# Shaping a minibinder for a Streptomyces DUF5133 protein

The starting design is a 93-residue minibinder that rests its second and third helices against a largely helical target, a DUF5133 domain-containing protein from Streptomyces. All structures and binding effects here are computed predictions, not measurements.

Target sequence: MLMANPATLRNLVKRYESLRSAHARLGTSESSRRLEDVSYTLCVTTGTRTVPDALAAAAARLGAVPSAGPLGTSAGPAEVQLTA

Starting design: NNNEEAEAAAERTPEGRRLARKARRDLIENADLVEELFEKLVRLKGIESEEAKVELLTEFPRMFRIEFRKMGGRPLSRKDIRRLLEETVEELQ

The predicted pose of the binder on its target:
């Protein structure tokens, strides 16, 4: 596990969510790149291959209930889209 | 900075995406080295705030990917990974 500090992991997740929201609003090459960069870091720091798995691992490590809102189950085939 | 522009262009290709996945796998498999060198970088830059640390954390794997790409996608030993992590520290310092 790359990061031992919960505060750092919590803030990384917050940055991911902020950048995801910004990209959904802006839809630019720059917002896409920023989202890809933080997604990559999130996967590296949690030792996972996909963002949904990274978020679940982060939630488990932070002691929160591992629910992604209304989802409840793992994401589908996101490997190609989330490796960038 | 030519590194950022070259990285962006390269990552839009299928080969660049494959290299990015391979770089990620190497970082995950050598997480102990990554933590060691990232903590060294944090100390060298004198970073004390968590926000600044998170900013640096998003840059560290990205810069490693840039250095990794220069190696042409060849399999890297643990010694090679350490060397690239050290170069990544130098680039971000």
């Amino acid at each position: 596990m790359l990061m031992a500090n919960p505060a750092t992991l919590r803030n990384l997740v917050k940055r991911y969510e902020s950048l995801r929201s910004a990209h959904a609003r802006l839809g630019t090459s720059e917002s896409s790149r920023r989202l890809e960069d933080v997604s990559y870091t999130l996967c590296v720091t949690t030792g996972t291959r996909t963002v949904p798995d990274a978020l679940a691992a982060a939630a488990a490590r932070l002691g929160a209930v591992p629910s992604a809102g209304p989802l409840g189950t793992s994401a589908g085939p996101a490997e190609v889209q989330l490796t960038a | 900075n030519n590194n950022e522009e070259a990285e962006a262009a390269a990552e839009r290709t299928p080969e660049g995406r494959r290299l990015a996945r391979k770089a990620r796998r190497d970082l995950i498999e050598n997480a102990d080295l990554v933590e060691e060198l990232f903590e060294k970088l944090v100390r060298l830059k004198g970073i004390e705030s968590e926000e600044a640390k998170v900013e640096l954390l998003t840059e560290f794997p990205r810069m490693f990917r840039i250095e990794f790409r220069k190696m042409g996608g060849r399999p890297l030993s643990r010694k090679d990974i350490r060397r690239l992590l050290e170069e990544t520290v130098e680039e971000l310092q």

The binder's helix 2 lies across target Y40 and V44, reaching the loop residues G47 and R49 as well as L2. Helix 3 covers target T8, L12, T41 and T45 and forms salt bridges with target R15 and D37.

1. Binder L57, in helix 3, sits against target M3, T41 and T45. Does L57→Y favour or disfavour complex formation? The prediction disfavours it. Tyrosine keeps a backbone hydrogen bond to T41 but packs against target T8 in place of T41, suggesting that the larger ring fits this spot less well.

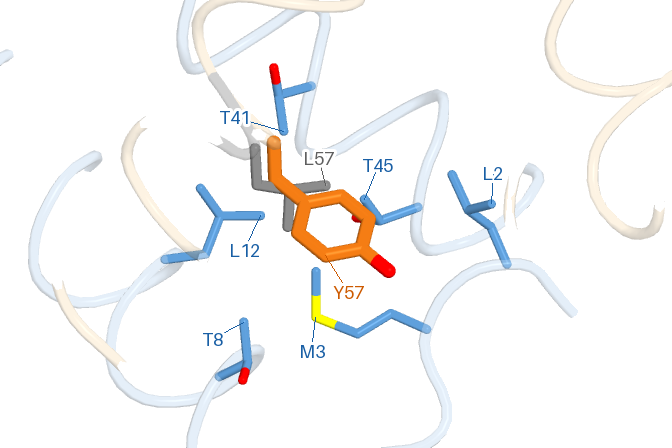
L57→Y among target L2, M3, T8, L12, T41 and T45, with the old side chain gray, the new one orange and target residues blue. These views use one predicted model apiece and draw its polar contacts as dashes; the text counts only contacts that most of the models share.

2. Binder A23, in helix 2, just grazes target Y40. Does the A23→Y mutant bind more tightly than the starting design? No, it is predicted to bind far less tightly. No reliable bound arrangement emerges, perhaps because there is little room for a ring so close to Y40.

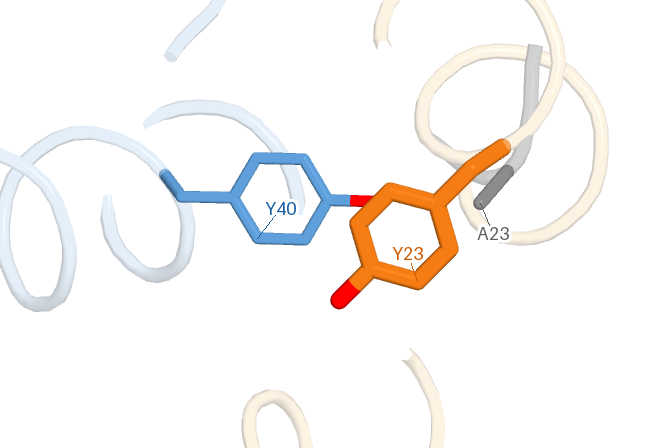
A23→Y beside target Y40, with the mutant laid onto the earlier design's pose.

3. Binder E55, in helix 3, forms a salt bridge with target R15. Does E55→N improve or worsen binding? It greatly worsens predicted binding. Asparagine still hydrogen-bonds to R15 but is neutral, so the charge probably matters. Backbone hydrogen bonds from binder A20 and R24 to target Y40 also disappear.

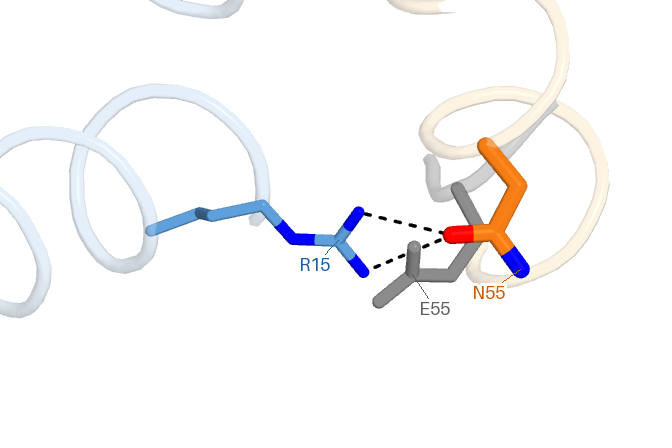
E55→N beside target R15.

4. Binder R24, in helix 2, lies against target Y40, V44 and R49, while E50, in helix 3, hydrogen-bonds to target N5 and T8. Is R24→D with E50→K better, worse or a tie? Far worse in the prediction, with no convincing placement on the target. Both substitutions reverse a charge, and either could be responsible.

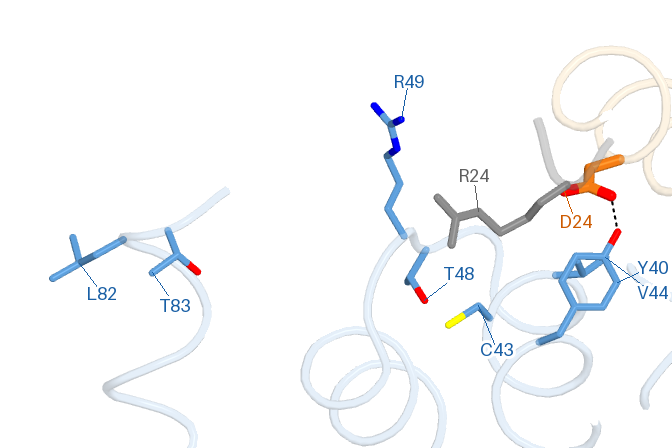
R24→D with nearby target residues, including Y40, V44 and R49.

5. Binder I28, in helix 2, touches target V44 and G47, and E50 bonds to target N5 and T8. What happens to affinity with I28→L and E50→K? Computed affinity falls sharply. Leucine meets target Y40 instead, and lysine rests on N5 and T8 without hydrogen bonds. The altered packing and the lost bonds may both contribute.

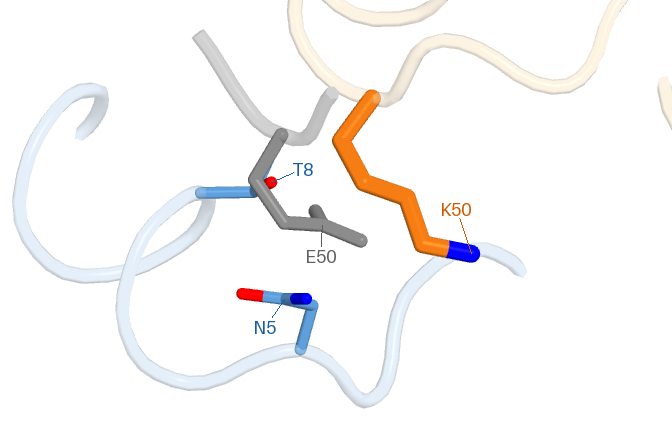
E50→K near target N5 and T8, with the old binder laid onto the new pose.

6. Binder R65, in helix 3, pairs with target D37 and leans on Y40. How does R65→E stack up against the starting design? Far behind on predicted binding. Glutamate only skims Y40 and loses the salt bridge, which suggests that acidic D37 needs a positive partner here.

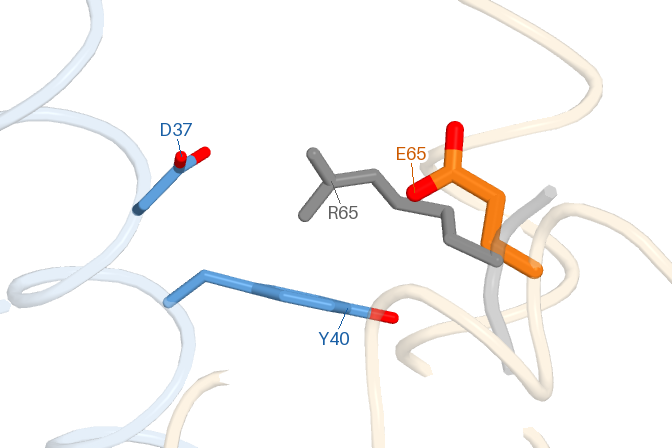
R65→E beside target D37 and Y40.

7. Binder R21, in helix 2, has no lasting target contact, while R24 covers target Y40, V44 and R49. Do R21→Y and R24→E together favour complex formation? They are predicted to disfavour it strongly, and no dependable complex appears. Glutamate may be a poor substitute for arginine's long packing surface, though its effect is not isolated.

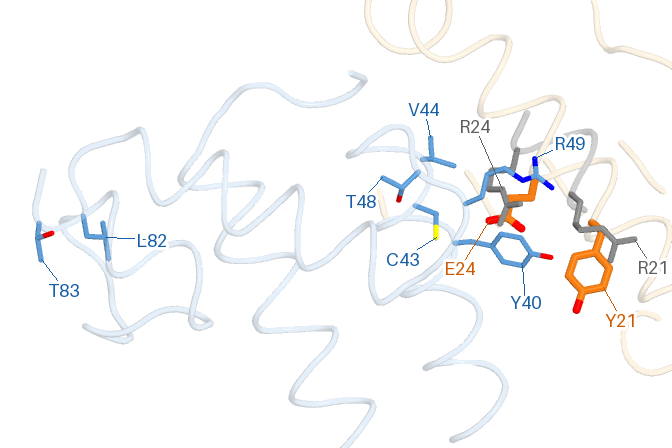
R24→E and R21→Y with target residues including Y40, V44 and R49.

8. Binder A23 sits at the very edge of target Y40. Does A23→W bind more tightly than the starting design? No, modelled binding is much weaker. Tryptophan does press on Y40, but binder R65 loses its packing there, and A20 and R24 lose their backbone hydrogen bonds. As with tyrosine, crowding seems likely.

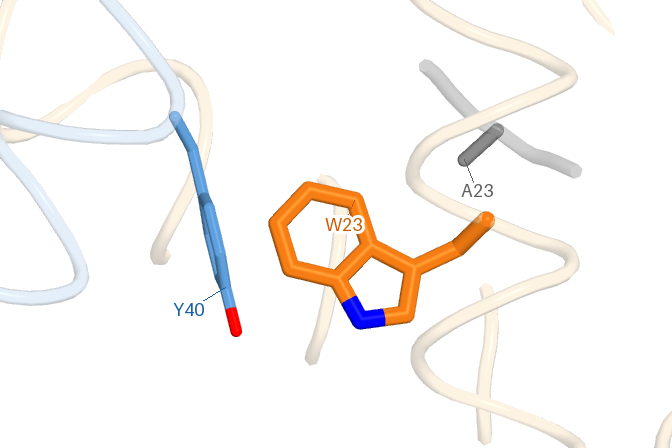
A23→W beside target Y40.

9. Binder R21 has no steady partner, and R24 rests on target Y40, V44 and R49. Do R21→P and R24→P improve or worsen binding? They worsen it greatly in the prediction. The binder shifts, with P21 brushing target E36 and P24 touching Y40. Proline lacks a backbone amide hydrogen, so the pair probably distorts helix 2.

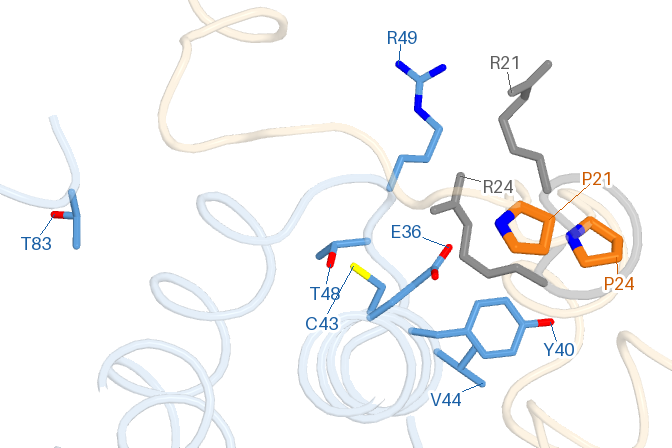
R24→P and R21→P with target residues including E36, Y40 and R49.

10. Binder V54, in helix 3, nestles among target T8, N11 and L12, while R24 spans target Y40, V44 and R49. Is R24→I with V54→Q better, worse or a tie? Predicted binding is far worse. Isoleucine retains only Y40 and glutamine only T8, so thinner packing at either site could explain it.

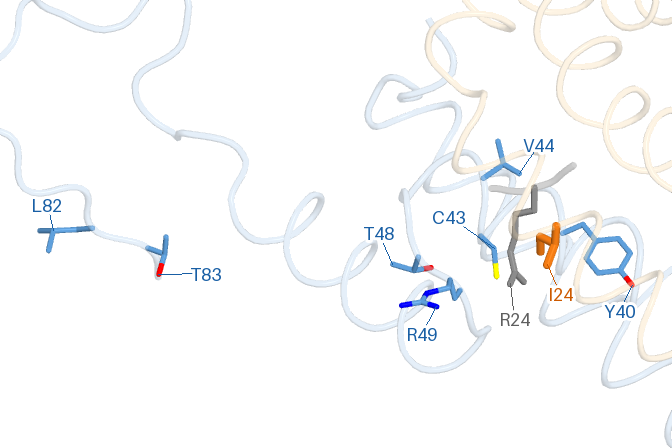
R24→I with target residues including Y40, V44 and R49.

11. Binder V34 and E35, in helix 2, both contact target L2. What happens to affinity with V34→R and E35→W? It is predicted to drop steeply. The binder's position becomes uncertain, leaving no contacts to interpret, although two bulkier side chains may be hard to accommodate by the target's N-terminus.

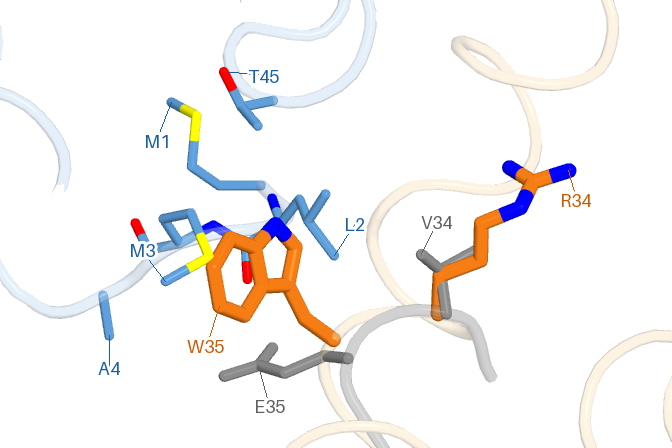
E35→W and V34→R near target M1 to A4 and T45, with the mutant laid onto the earlier design's pose.

12. Binder R24 and R65 both touch target Y40, and R65 also pairs with target D37. How does R24→A with R65→F compare with the starting design? It falls behind in the prediction. Alanine holds Y40 but gives up target V44 and R49, while phenylalanine hardly reaches Y40 and cannot form a salt bridge. Either loss could matter.

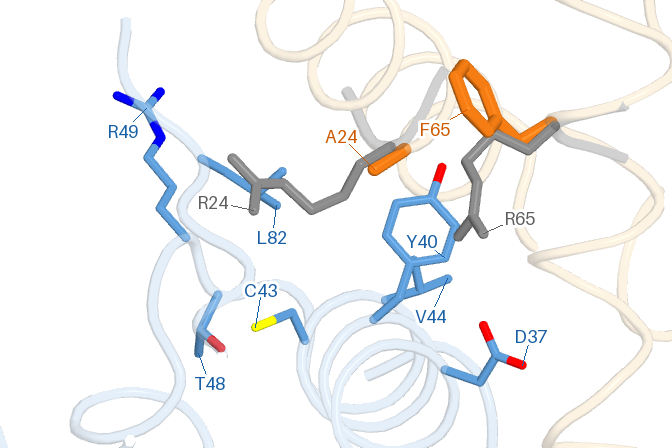
R24→A and R65→F with target residues including D37, Y40 and R49.

13. Binder R21 makes no regular contact, and E55 pairs with target R15. Is complex formation favoured or disfavoured by R21→T with E55→D? Favoured, the prediction says, and both substitutions carry forward in the best design so far. Threonine also lacks a steady partner, while aspartate keeps the salt bridge. Binder E51 now pairs with R15 too, and T58 meets target D37. The shorter acid may seat helix 3 better, but neither substitution can be credited alone.

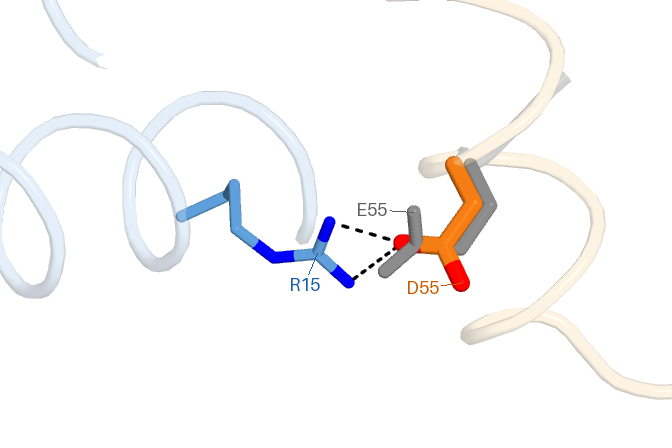
E55→D beside target R15.

14. Binder R24 now lies against target Y40 and R49, and R65 still engages target D37 and Y40. Does R24→T with R65→Q bind more tightly than the best design so far? No, far less tightly, as modelled. Threonine touches and hydrogen-bonds to Y40, but glutamine merely grazes it. Losing the D37 salt bridge is again a plausible cost.

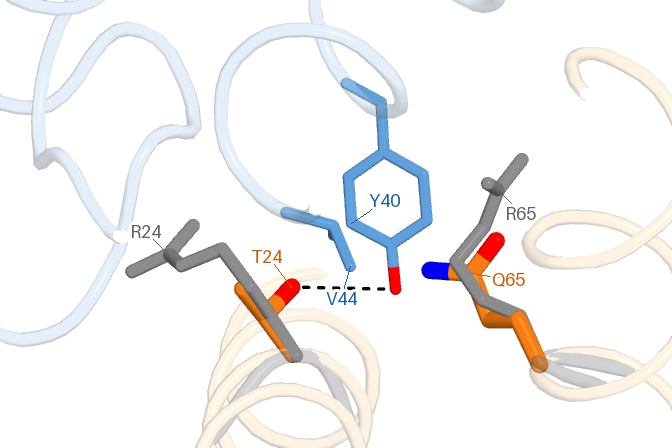
R24→T and R65→Q near target Y40 and V44, with the old binder laid onto the new pose.

15. In packing against target Y40 and R49, binder R24 brings its positive charge close to that of R49. Does R24→M improve or worsen binding? It improves predicted binding and joins the best design so far. Methionine contacts target Y40 and L82, binder T21 reaches L82, and binder R25 engages R49 and the L82 backbone. A long, neutral chain probably preserves packing while easing repulsion. The bond from binder A20 to Y40 and the salt bridge from E51 to target R15 vanish, so neither appears essential.

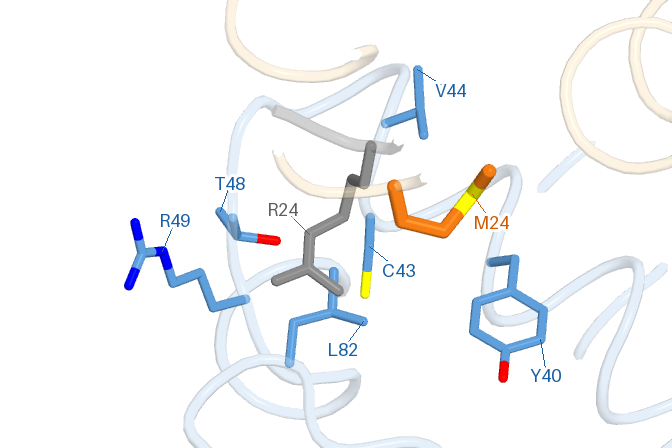
R24→M with target residues including Y40, R49 and L82.

16. Binder L37, in helix 2, has no consistent contact with the target. Is L37→R better, worse or a tie? Far worse for computed binding. Arginine finds no partner either, and binder M24 trades target L82 for C43. The contacts do not readily explain the drop; the leucine may support the binder's own fold.

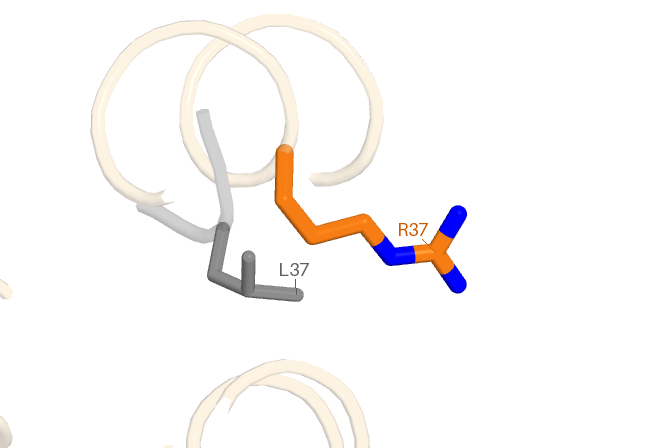
L37→R, with no target residue close enough to be drawn.

17. Binder F38, in helix 2, touches target T8, while E50 hydrogen-bonds to T8 and lies against target A7 and N11. What do F38→D and E50→G do to affinity? Predicted affinity falls a long way. Aspartate loses touch with the target, glycine scarcely reaches N11, and the binder shifts. The pair likely removes its hold around T8, and glycine may also loosen helix 3.

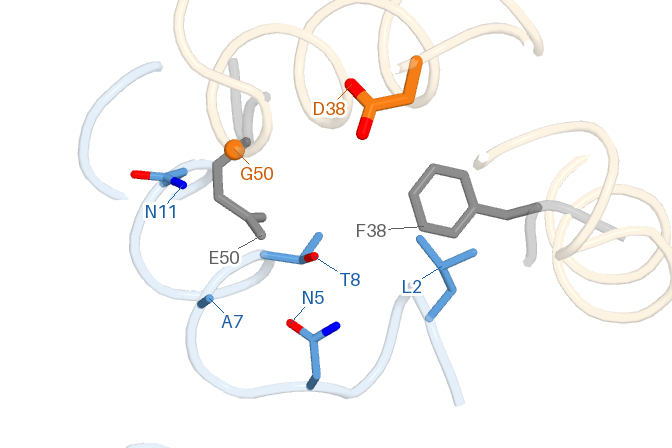
E50→G and F38→D near target L2, N5, A7, T8 and N11.

18. In helix 2, binder T21 rests on target L82 and L27 on target V44. Where does T21→R with L27→M stand against the best design so far? Behind it on predicted binding. Both contacts survive, and arginine adds a hydrogen bond to the backbone of target A84. However, binder R25, I28 and F38 lose packing against target T83, C43 and T8 respectively, which may outweigh the gains.

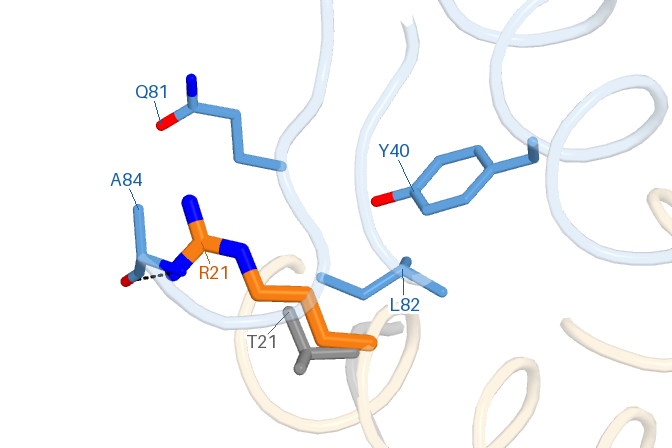
T21→R near target Y40, Q81, L82 and A84.

19. In helix 2, binder R25 contacts target R49 and hydrogen-bonds to the backbone of L82 and T83, while A31 lightly touches target M1 and V44. Do R25→F and A31→W favour complex formation? They strongly disfavour it in the prediction. Tryptophan settles on target V44 and T45, but phenylalanine keeps only R49, and binder T21 and M24 let go of L82. Releasing the target's tail may be the cost, though tryptophan's bulk could also contribute.

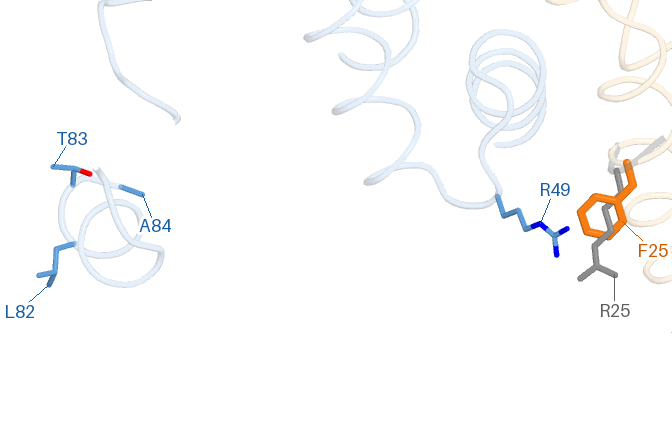
R25→F near target R49, L82, T83 and A84.

The best design overall is mutant 15, which carries R21→T, R24→M and E55→D. It is predicted to bind far better than the starting design, with a confidently modelled interface.

Final design: NNNEEAEAAAERTPEGRRLATKAMRDLIENADLVEELFEKLVRLKGIESEEAKVDLLTEFPRMFRIEFRKMGGRPLSRKDIRRLLEETVEELQ

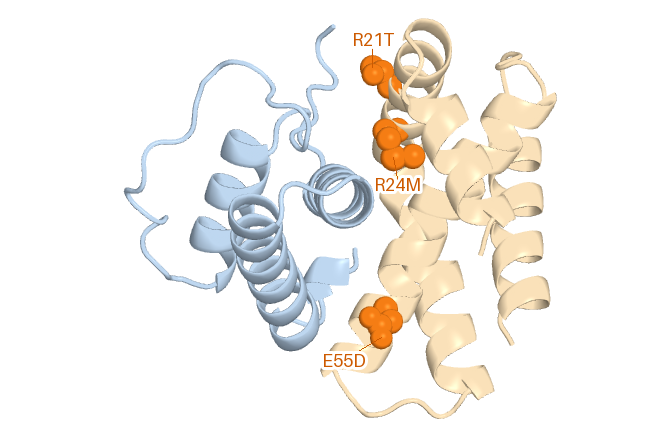
The whole final complex, with the target pale blue, the binder pale orange and side chains that differ from the start as orange spheres.

What does this target want from a binder? The predictions favour a nonpolar centre of moderately sized side chains, with binder M24, L27, I28 and L57 covering the target from Y40 to G47. Position 24 does best, among those tried, with flexible, neutral methionine reaching target Y40 and L82. Beside it, binder T21 and R25 hold the target's tail, with arginine supplying hydrogen bonds.

Around that centre, the predictions favour matched charges: an acid at binder position 55 for target R15, and arginine at 65 for target D37. The final model also pairs binder R12 and R17 with target E36, though neither was varied. Binder F38, E50 and V54 offer a ring, a hydrogen-bonding acid and a compact nonpolar group to the patch around target T8 and N11, but were changed only in double mutants.

The clearest things to avoid, by these predictions, are large rings at binder position 23, tyrosine at 57, arginine at 37, a lost charge at 55 and a reversed one at 65. Paired substitutions also argue, less directly, against acids at 24, lysine or glycine at 50, and prolines in helix 2.